# Nanobody substitutions against a DUF1934 protein

The target is a DUF1934 domain-containing protein from Erysipelothrix sp. HDW6A, and the sequence here may be just one domain of it. The site lies mostly on β-strands, with a few adjoining loops. The binder is a 120-residue nanobody.

Target: MFNLIITITQKNSDDTTTLTDSHGSILNVDPSYLRILYTEPEGASVVLDVYEDEVSMKRHDTWLTQSVFHKSERTELIVSNEHGIVKFDVDVVSMRREENLLYIKYHLSQNNQHVDELEFECIWEPEE

Starting nanobody: QVQLQESGGGLVQAGGSLRLSCAASGSIIVRLENGWYRQAPGKQRELLASIDFGGSTEYADSVKDRFTISRDNAKNTVYLQINSLKPEDTAVYYCNSIPLIGLLGKRTYWGQGTQVTVSS

This is the structural model for those sequences.
């Protein structure tokens, strides 16, 4: 039984994409940890694990996307399938958690060259 | 905004060959999936070939001995080599791409198409 509507908005330098999942879930809600689960309209499943200083993300589709967003340390974003792996460096510009919102602004780079800057916003609301 | 532009189509005699190109512009991190399709008048759009970021390819049975998909990541371009062309290959050829634009969702971009006409 799902009680939440989850809305994701992402901006990059070229585009803005928004999705909504009316069957999303929030688990283990306490000050130090929460888990956000949602399914994208095309069927990809996403798990966000939100901690005090970092967010871990896994996205399962025909490829697996994994990323860690850490307040102060460089981390990696990895896209993989059975045939290959692509890696990027992740630097968080700002990250905040509010009562019904998770926000992450971050840079992606590869081999010390700028690739893109992105803003990720996740809002959740009671369905009824 | 990400844009895809096909080129390389045209009129060719049966038995001939063409190389179609699909160049991408805009802010693209990596092209995760790329495909070539065609659509003849009055027919459904048909997947011909695909290539993923790891280099794995798939082909429709109708073309697998005659068509070859490839990519050049440095030029941000995907190619379709189409050989031994037949009049029934006459169609508009489209490319698509699913680029990495961030951590969100699958978002498919389509080109406008290039006409291939095979004369007998």
């Amino acid at each position: 039984m799902f009680n939440l509507i989850i809305t994701i908005t992402q901006k990059n330098s070229d585009d803005t994409t928004t999705l909504t999942d009316s069957h999303g879930s929030i688990l283990n809600v306490d000050p130090s940890y929460l888990r956000i689960l949602y399914t994208e309209p095309e069927g990809a499943s996403v798990v966000l694990d939100v901690y005090e200083d970092e967010v871990s993300m896994k996205r399962h589709d025909t490829w697996l996307t994994q990323s860690v967003f850490h307040k102060s340390e460089r981390t990696e974003l990895i896209v993989s399938n059975e045939h290959g792996i692509v890696k990027f460096d992740v630097d968080v510009v700002s990250m905040r958690r509010e009562e019904n919102l998770l926000y992450i602004k971050y840079h992606l780079s590869q081999n010390n060259q700028h690739v893109d800057e992105l803003e990720f916003e996740c809002i959740w609301e009671p369905e009824e | 905004q990400v844009q895809l532009q096909e080129s390389g189509g045209g009129l060719v005699q049966a038995g001939g060959s063409l190389r179609l190109s699909c160049a991408a512009s805009g802010s693209i991190i990596v092209r995760l999936e790329n495909g070539w399709y065609r659509q003849a008048p009055g027919k459904q759009r048909e997947l011909l070939a695909s290539i993923d970021f790891g280099g794995s390819t798939e082909y429709a049975d109708s073309v697998k001995d005659r068509f070859t998909i490839s990519r050049d990541n440095a030029k941000n371009t995907v190619y379709l080599q189409i050989n031994s062309l037949k009049p029934e290959d006459t169609a508009v050829y489209y490319c698509n791409s699913i680029p990495l634009i961030g951590l969100l969702g699958k978002r498919t971009y389509w080109g406008q198409g290039t006409q291939v006409t095979v004369s007998s």

Numbering runs sequentially along each chain and follows no antibody scheme. All structures and binding effects here are computed, and only experiments could confirm them. Each step makes substitutions in the working design, the best nanobody so far, and is compared with it.

## The starting contacts of the three CDRs

Step 1 combines L32F in CDR1, where leucine rests against the target's W63 and V79, with G105R in CDR3, where the glycine backbone hydrogen-bonds to the target's E40. According to the structural model, the pair decreases binding. No reliable pose emerges, and the pair is dropped. Both side chains grow, so crowding is plausible at either position.

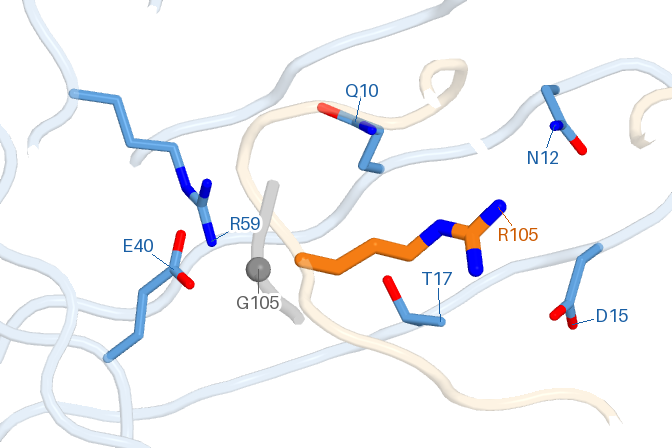
G105R near the target's Q10, E40 and R59, with the old side chain gray, the new one orange and target residues blue. Throughout, dashed lines are the polar contacts of just the one model drawn; a bond that most other predictions lack is treated as absent in the text.

Step 2 is F53S in CDR2. The phenylalanine lies across the target's W63, V79 to N81, and G84 to V86. Taken alone, this variant is expected to bind far less tightly than the working design. Its placement is uncertain, but a small polar serine probably cannot cover this largely nonpolar patch. F53 stays.

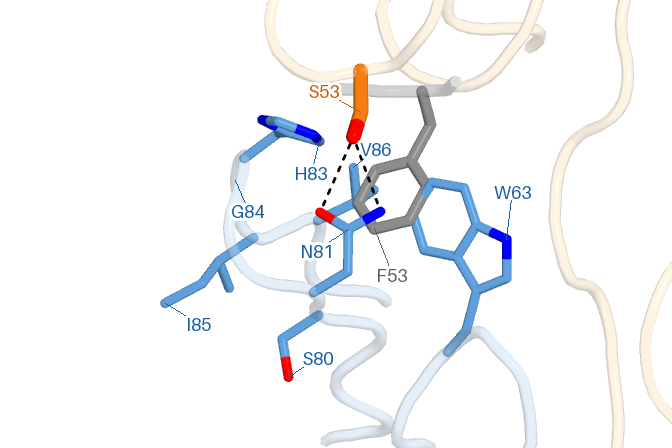
F53S beside the target's W63, N81, I85 and V86.

Step 3 pairs G26T and I29T in CDR1. G26 only grazes the target's D14, and I29 leans on the target's V115. The variant's affinity is estimated to be close to that of the working design. T26 finds no steady partner and T29 still reaches V115, while the binder's S56 loses its hydrogen bond to the target's H83. This edge seems tolerant, but neither substitution is kept.

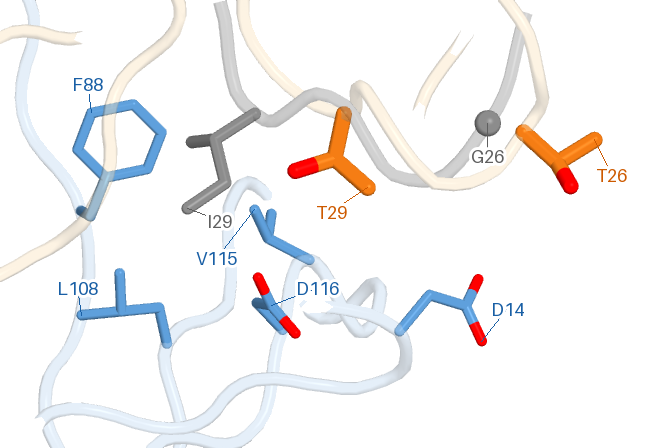
G26T and I29T near the target's D14, V115 and D116.

Step 4 tries E33D and G102A. E33 sits against the target's W63, and G102 brushes the target's Q10, Y106 and L118. The pair merits a look because it is predicted to impair binding. It yields no dependable pose and is set aside. Aspartate may be too short, or the added methyl may crowd the CDR3 turn.

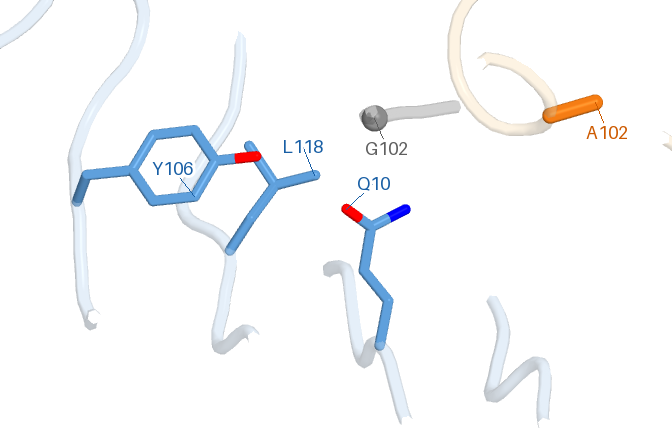
G102A, overlaid on the earlier design's pose, near the target's Q10, Y106 and L118.

## CDR2 and the CDR3 tip

Step 5 makes D52Q and F53I. D52 hydrogen-bonds to the target's N81, and F53 covers the patch between the target's W63 and V86. In silico, affinity improves over the working design, and both substitutions are carried forward.

Q52 lies against the target's H83, which the binder's S56 no longer touches. I53 keeps contact with the target's W63 and G84 to V86. The binder's L32 gains the target's V86 and F88, and the binder's K106 hydrogen-bonds to the target's T62. A compact hydrophobe may let the loops settle closer, though the credit belongs to the pair.

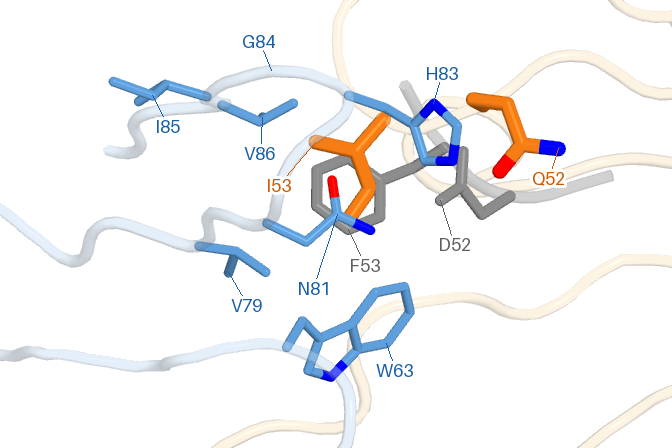
D52Q and F53I with the target's W63, N81, H83 and V86.

Step 6 introduces L100W and L103E in CDR3. L100 touches the target's L77 and F88. L103 contacts the target's M57, F69 and F120, and its backbone bonds to the target's Q10. The computed binding call is a gain, and both join the working design.

W100 spreads over the target's W63, T65, L77, V79, L108 and L118. E103 retains Q10, M57 and F120, and adds hydrogen bonds to the target's S67, Y106 and, through backbone, R59. The binder's I101 and L104 also gain backbone bonds, to the target's N12 and Q10 respectively. The indole probably fills a broad hydrophobic hollow while the carboxylate finds hydroxyl partners, but their contributions cannot be separated.

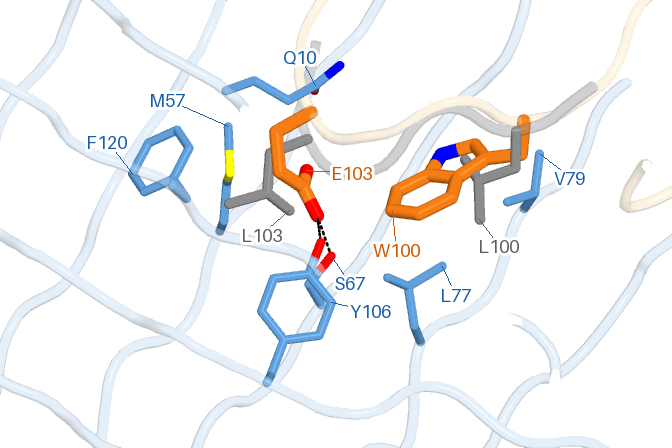
L100W and L103E among the target's M57, S67, L77, V79 and Y106.

Step 7 tests E33W and L104W. E33 now hydrogen-bonds to the target's W63 and N81, while L104 nestles among the target's I8, Q10, T17 and L19. According to the structural model, binding falls sharply. No credible pose is found, and the pair is discarded. Tryptophan may be too bulky for either spot, and it removes the carboxylate at 33.

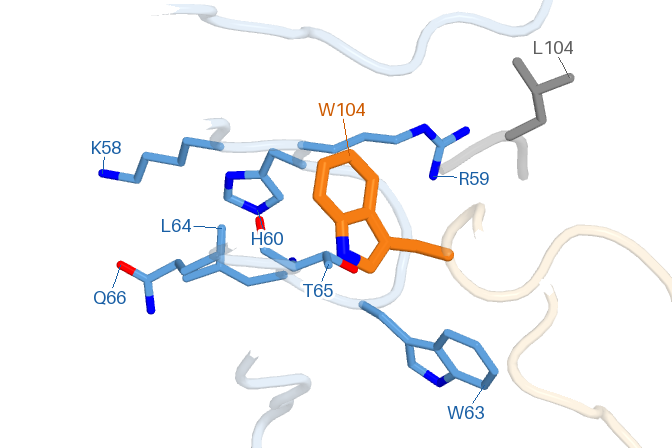
L104W, overlaid on the earlier design's pose, near the target's R59, W63 and T65.

## Binder position 53 and its neighbours

Step 8 combines V30L and I53T. V30 touches the target's F88, and I53 lies on the target's W63, N81, G84 and I85. This variant may well bind much less tightly than the working design, by prediction, and is not kept. Its pose is unresolved. Threonine preserves isoleucine's branching but is smaller and polar, a plausible cost, although V30L could also contribute.

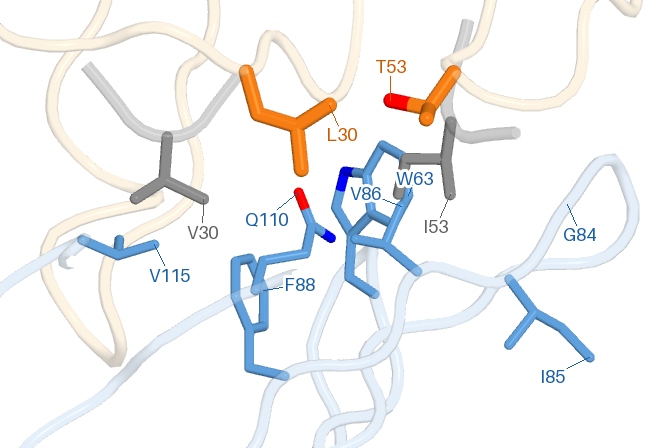
V30L and I53T near the target's W63, V86 and F88.

Step 9 makes I53S alone, at the same patch by the target's W63 and I85. Affinity is estimated to be far lower than that of the working design, with no trustworthy pose. Serine has now replaced both phenylalanine and isoleucine with the same result, which suggests that nonpolar bulk matters here. I53 stays.

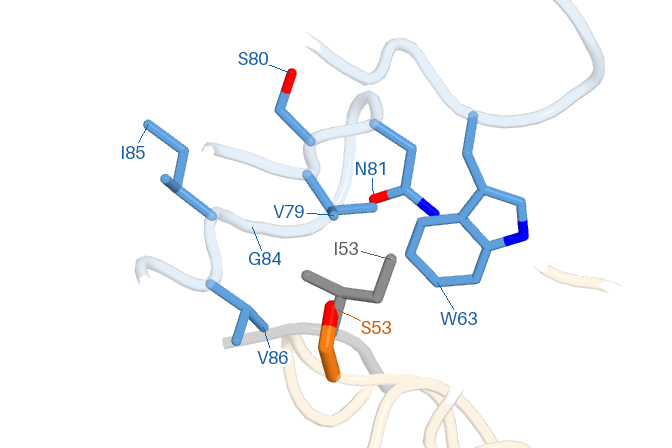
I53S with the target's W63, V79, I85 and V86.

Step 10 pairs I53W, on that patch again, with G54S, where glycine skims the target's G84 to V86. The pair is informative because it is modelled to impair binding severely, and it is dropped. W53 touches only the target's V86, and S54 bonds to the backbone of the target's H83. The binder's E33 loses the target's W63, and the binder's L32 loses V86. Extra bulk at either position may push the loops away.

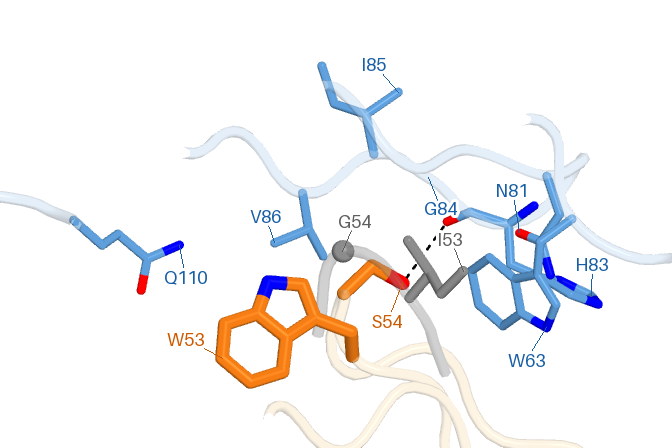
I53W and G54S beside the target's W63, H83 and V86.

## CDR3 across the strands

Step 11 is G105A, at a glycine in marginal contact with the target's R59. In silico, affinity declines, so G105 remains. Alanine adds no real contact. The binder's L104 loses the target's L19, and the binder's R107 loses its salt bridge to the target's D15 and hydrogen bond to T17. The loop may need glycine's backbone freedom, which would also fit step 1.

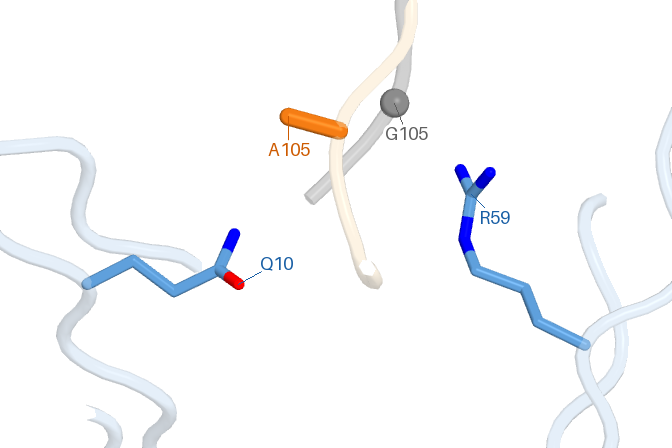
G105A near the target's Q10 and R59.

Step 12 tries W100R and E103T. W100 occupies the hollow around the target's L77 and V79, and E103 bonds to the target's S67 and Y106. The predicted binding call is a large loss, without a convincing pose, and neither is retained. Arginine would bring charge into nonpolar surroundings, and threonine is probably too short to reach the hydroxyls.

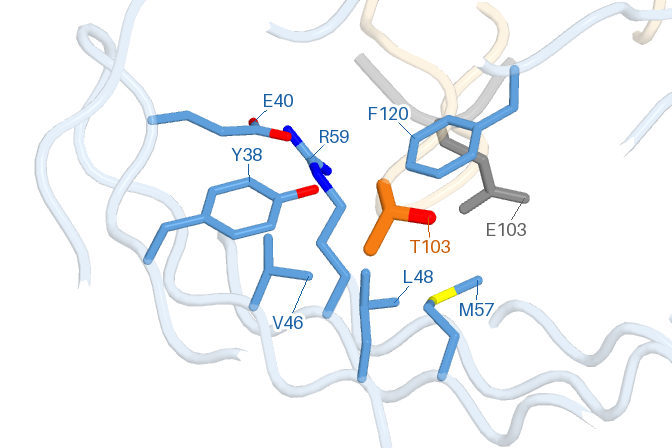
E103T among the target's E40, M57, R59 and F120.

Step 13 combines V30S, at the contact with the target's F88, with W100R in the same hollow. According to the structural model, binding drops steeply. The variant has no settled pose and is discarded. W100R is shared with step 12, making it the likelier cause, but it is never tested alone.

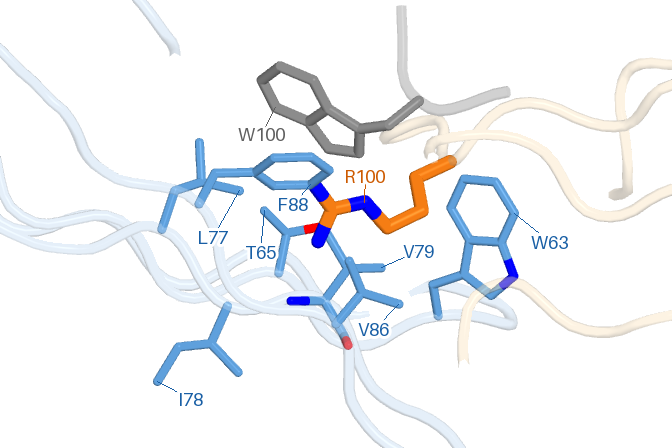
W100R, overlaid on the earlier design's pose, near the target's W63, L77 and V79.

Step 14 makes L104W and K106M. L104 sits among the target's I8, Q10, T17 and L19, while K106 bonds to the target's T62 and rests on W63. This variant is expected to bind far less tightly, and is left behind. W104 keeps I8 and Q10 and reaches the target's F120, but gives up T17, L19 and the backbone bond to Q10. M106 keeps only W63, and the binder's E33 loses its hydrogen bonds. As in step 7, tryptophan may be too large for position 104.

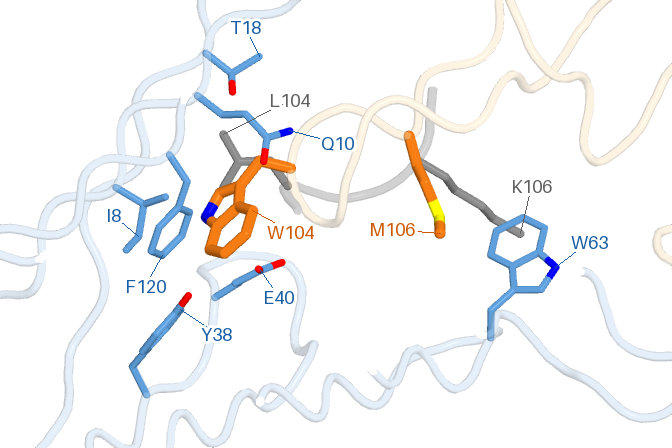
L104W and K106M with the target's I8, Q10, W63 and F120.

## Around the target's W63

Step 15 pairs G26S, at the fringe by the target's D14, with E33T, where glutamate bonds to the target's W63 and N81. Affinity is estimated to be much lower, so the working design stands. S26 makes only glancing contacts. T33 still touches W63 but forms neither hydrogen bond, and the binder's I98 loses W63. Since position 26 accepted threonine in step 3, the shorter side chain at 33 is the more probable cause.

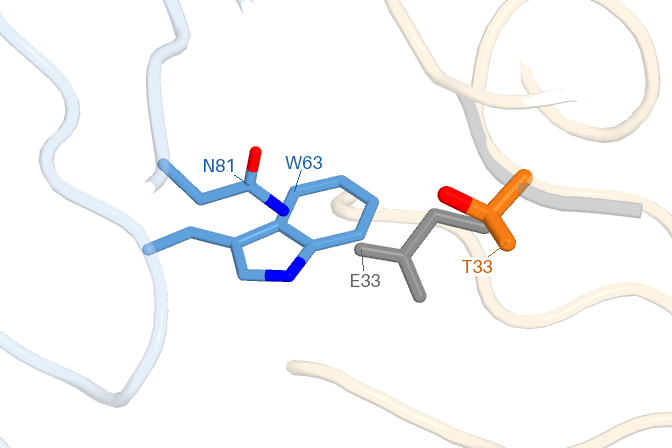
E33T beside the target's W63 and N81.

Step 16 is K106P, replacing the lysine that contacts the target's T62 and W63. It deserves attention because it is predicted to improve binding, and it is carried forward. Proline keeps W63 and gives up the T62 bond. The binder's Q52 gains a hydrogen bond to the target's H83, and I53 trades the target's N81 for V79 and H83, although the binder's E33 loses its bond to W63. The contacts do not clearly explain the gain; proline may stiffen CDR3 in a suitable shape.

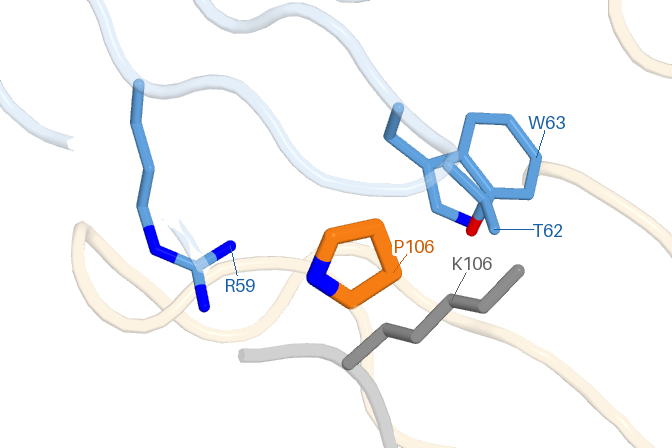
K106P near the target's R59, T62 and W63.

Step 17 tests I53Q and I101W. I53 covers the target's W63, V79 and H83 to V86, and the I101 backbone bonds to the target's Q10 and N12. In silico, affinity declines drastically, and the pair is dropped. No pose can be trusted. Glutamine fits the pattern of polar residues faring poorly at 53, though the tryptophan may also interfere.

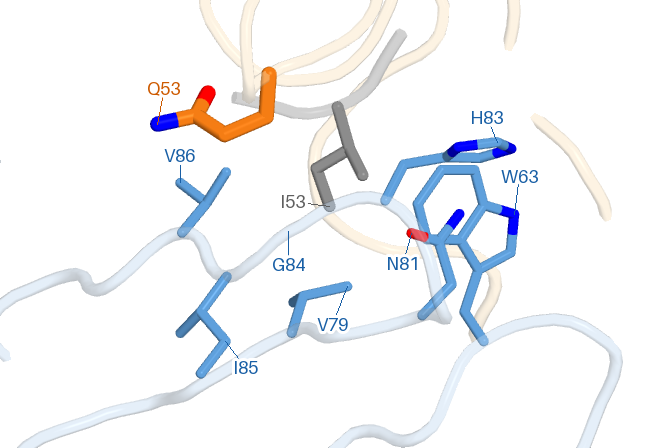
I53Q with the target's W63, V79, H83 and V86.

## What the target wants from a binder

The best design comes from step 16 and carries D52Q, F53I, L100W, L103E and K106P. It is predicted to bind far better than the starting nanobody, with moderate confidence in the modelled interface.

Final nanobody: QVQLQESGGGLVQAGGSLRLSCAASGSIIVRLENGWYRQAPGKQRELLASIQIGGSTEYADSVKDRFTISRDNAKNTVYLQINSLKPEDTAVYYCNSIPWIGELGPRTYWGQGTQVTVSS

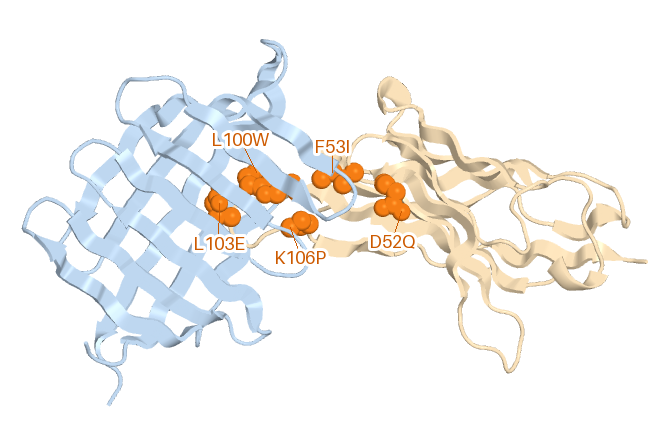
The final complex, with the target pale blue, the binder pale orange and the changed side chains as orange spheres.

The predictions favor hydrophobic coverage around the target's W63, V79 and V86, supplied by a medium-sized side chain at binder position 53 and supported by the binder's L32. Nearby, they favor the binder's Q52 against the target's H83 and a long polar side chain, glutamate, at 33 to reach the target's N81.

In CDR3, they favor a large aromatic at 100 over the target's L77, L108 and L118, together with glutamate at 103 for the target's S67 and Y106. Leucine at 104, glycine at 105 and proline at 106 complete a loop whose backbone bonds to the target's Q10 and N12.

The predictions weigh most directly against serine at 53 and alanine at 105. From paired substitutions, they also disfavor other polar residues at 53, tryptophan at 53 or 104, arginine at 100 and shorter side chains at 33.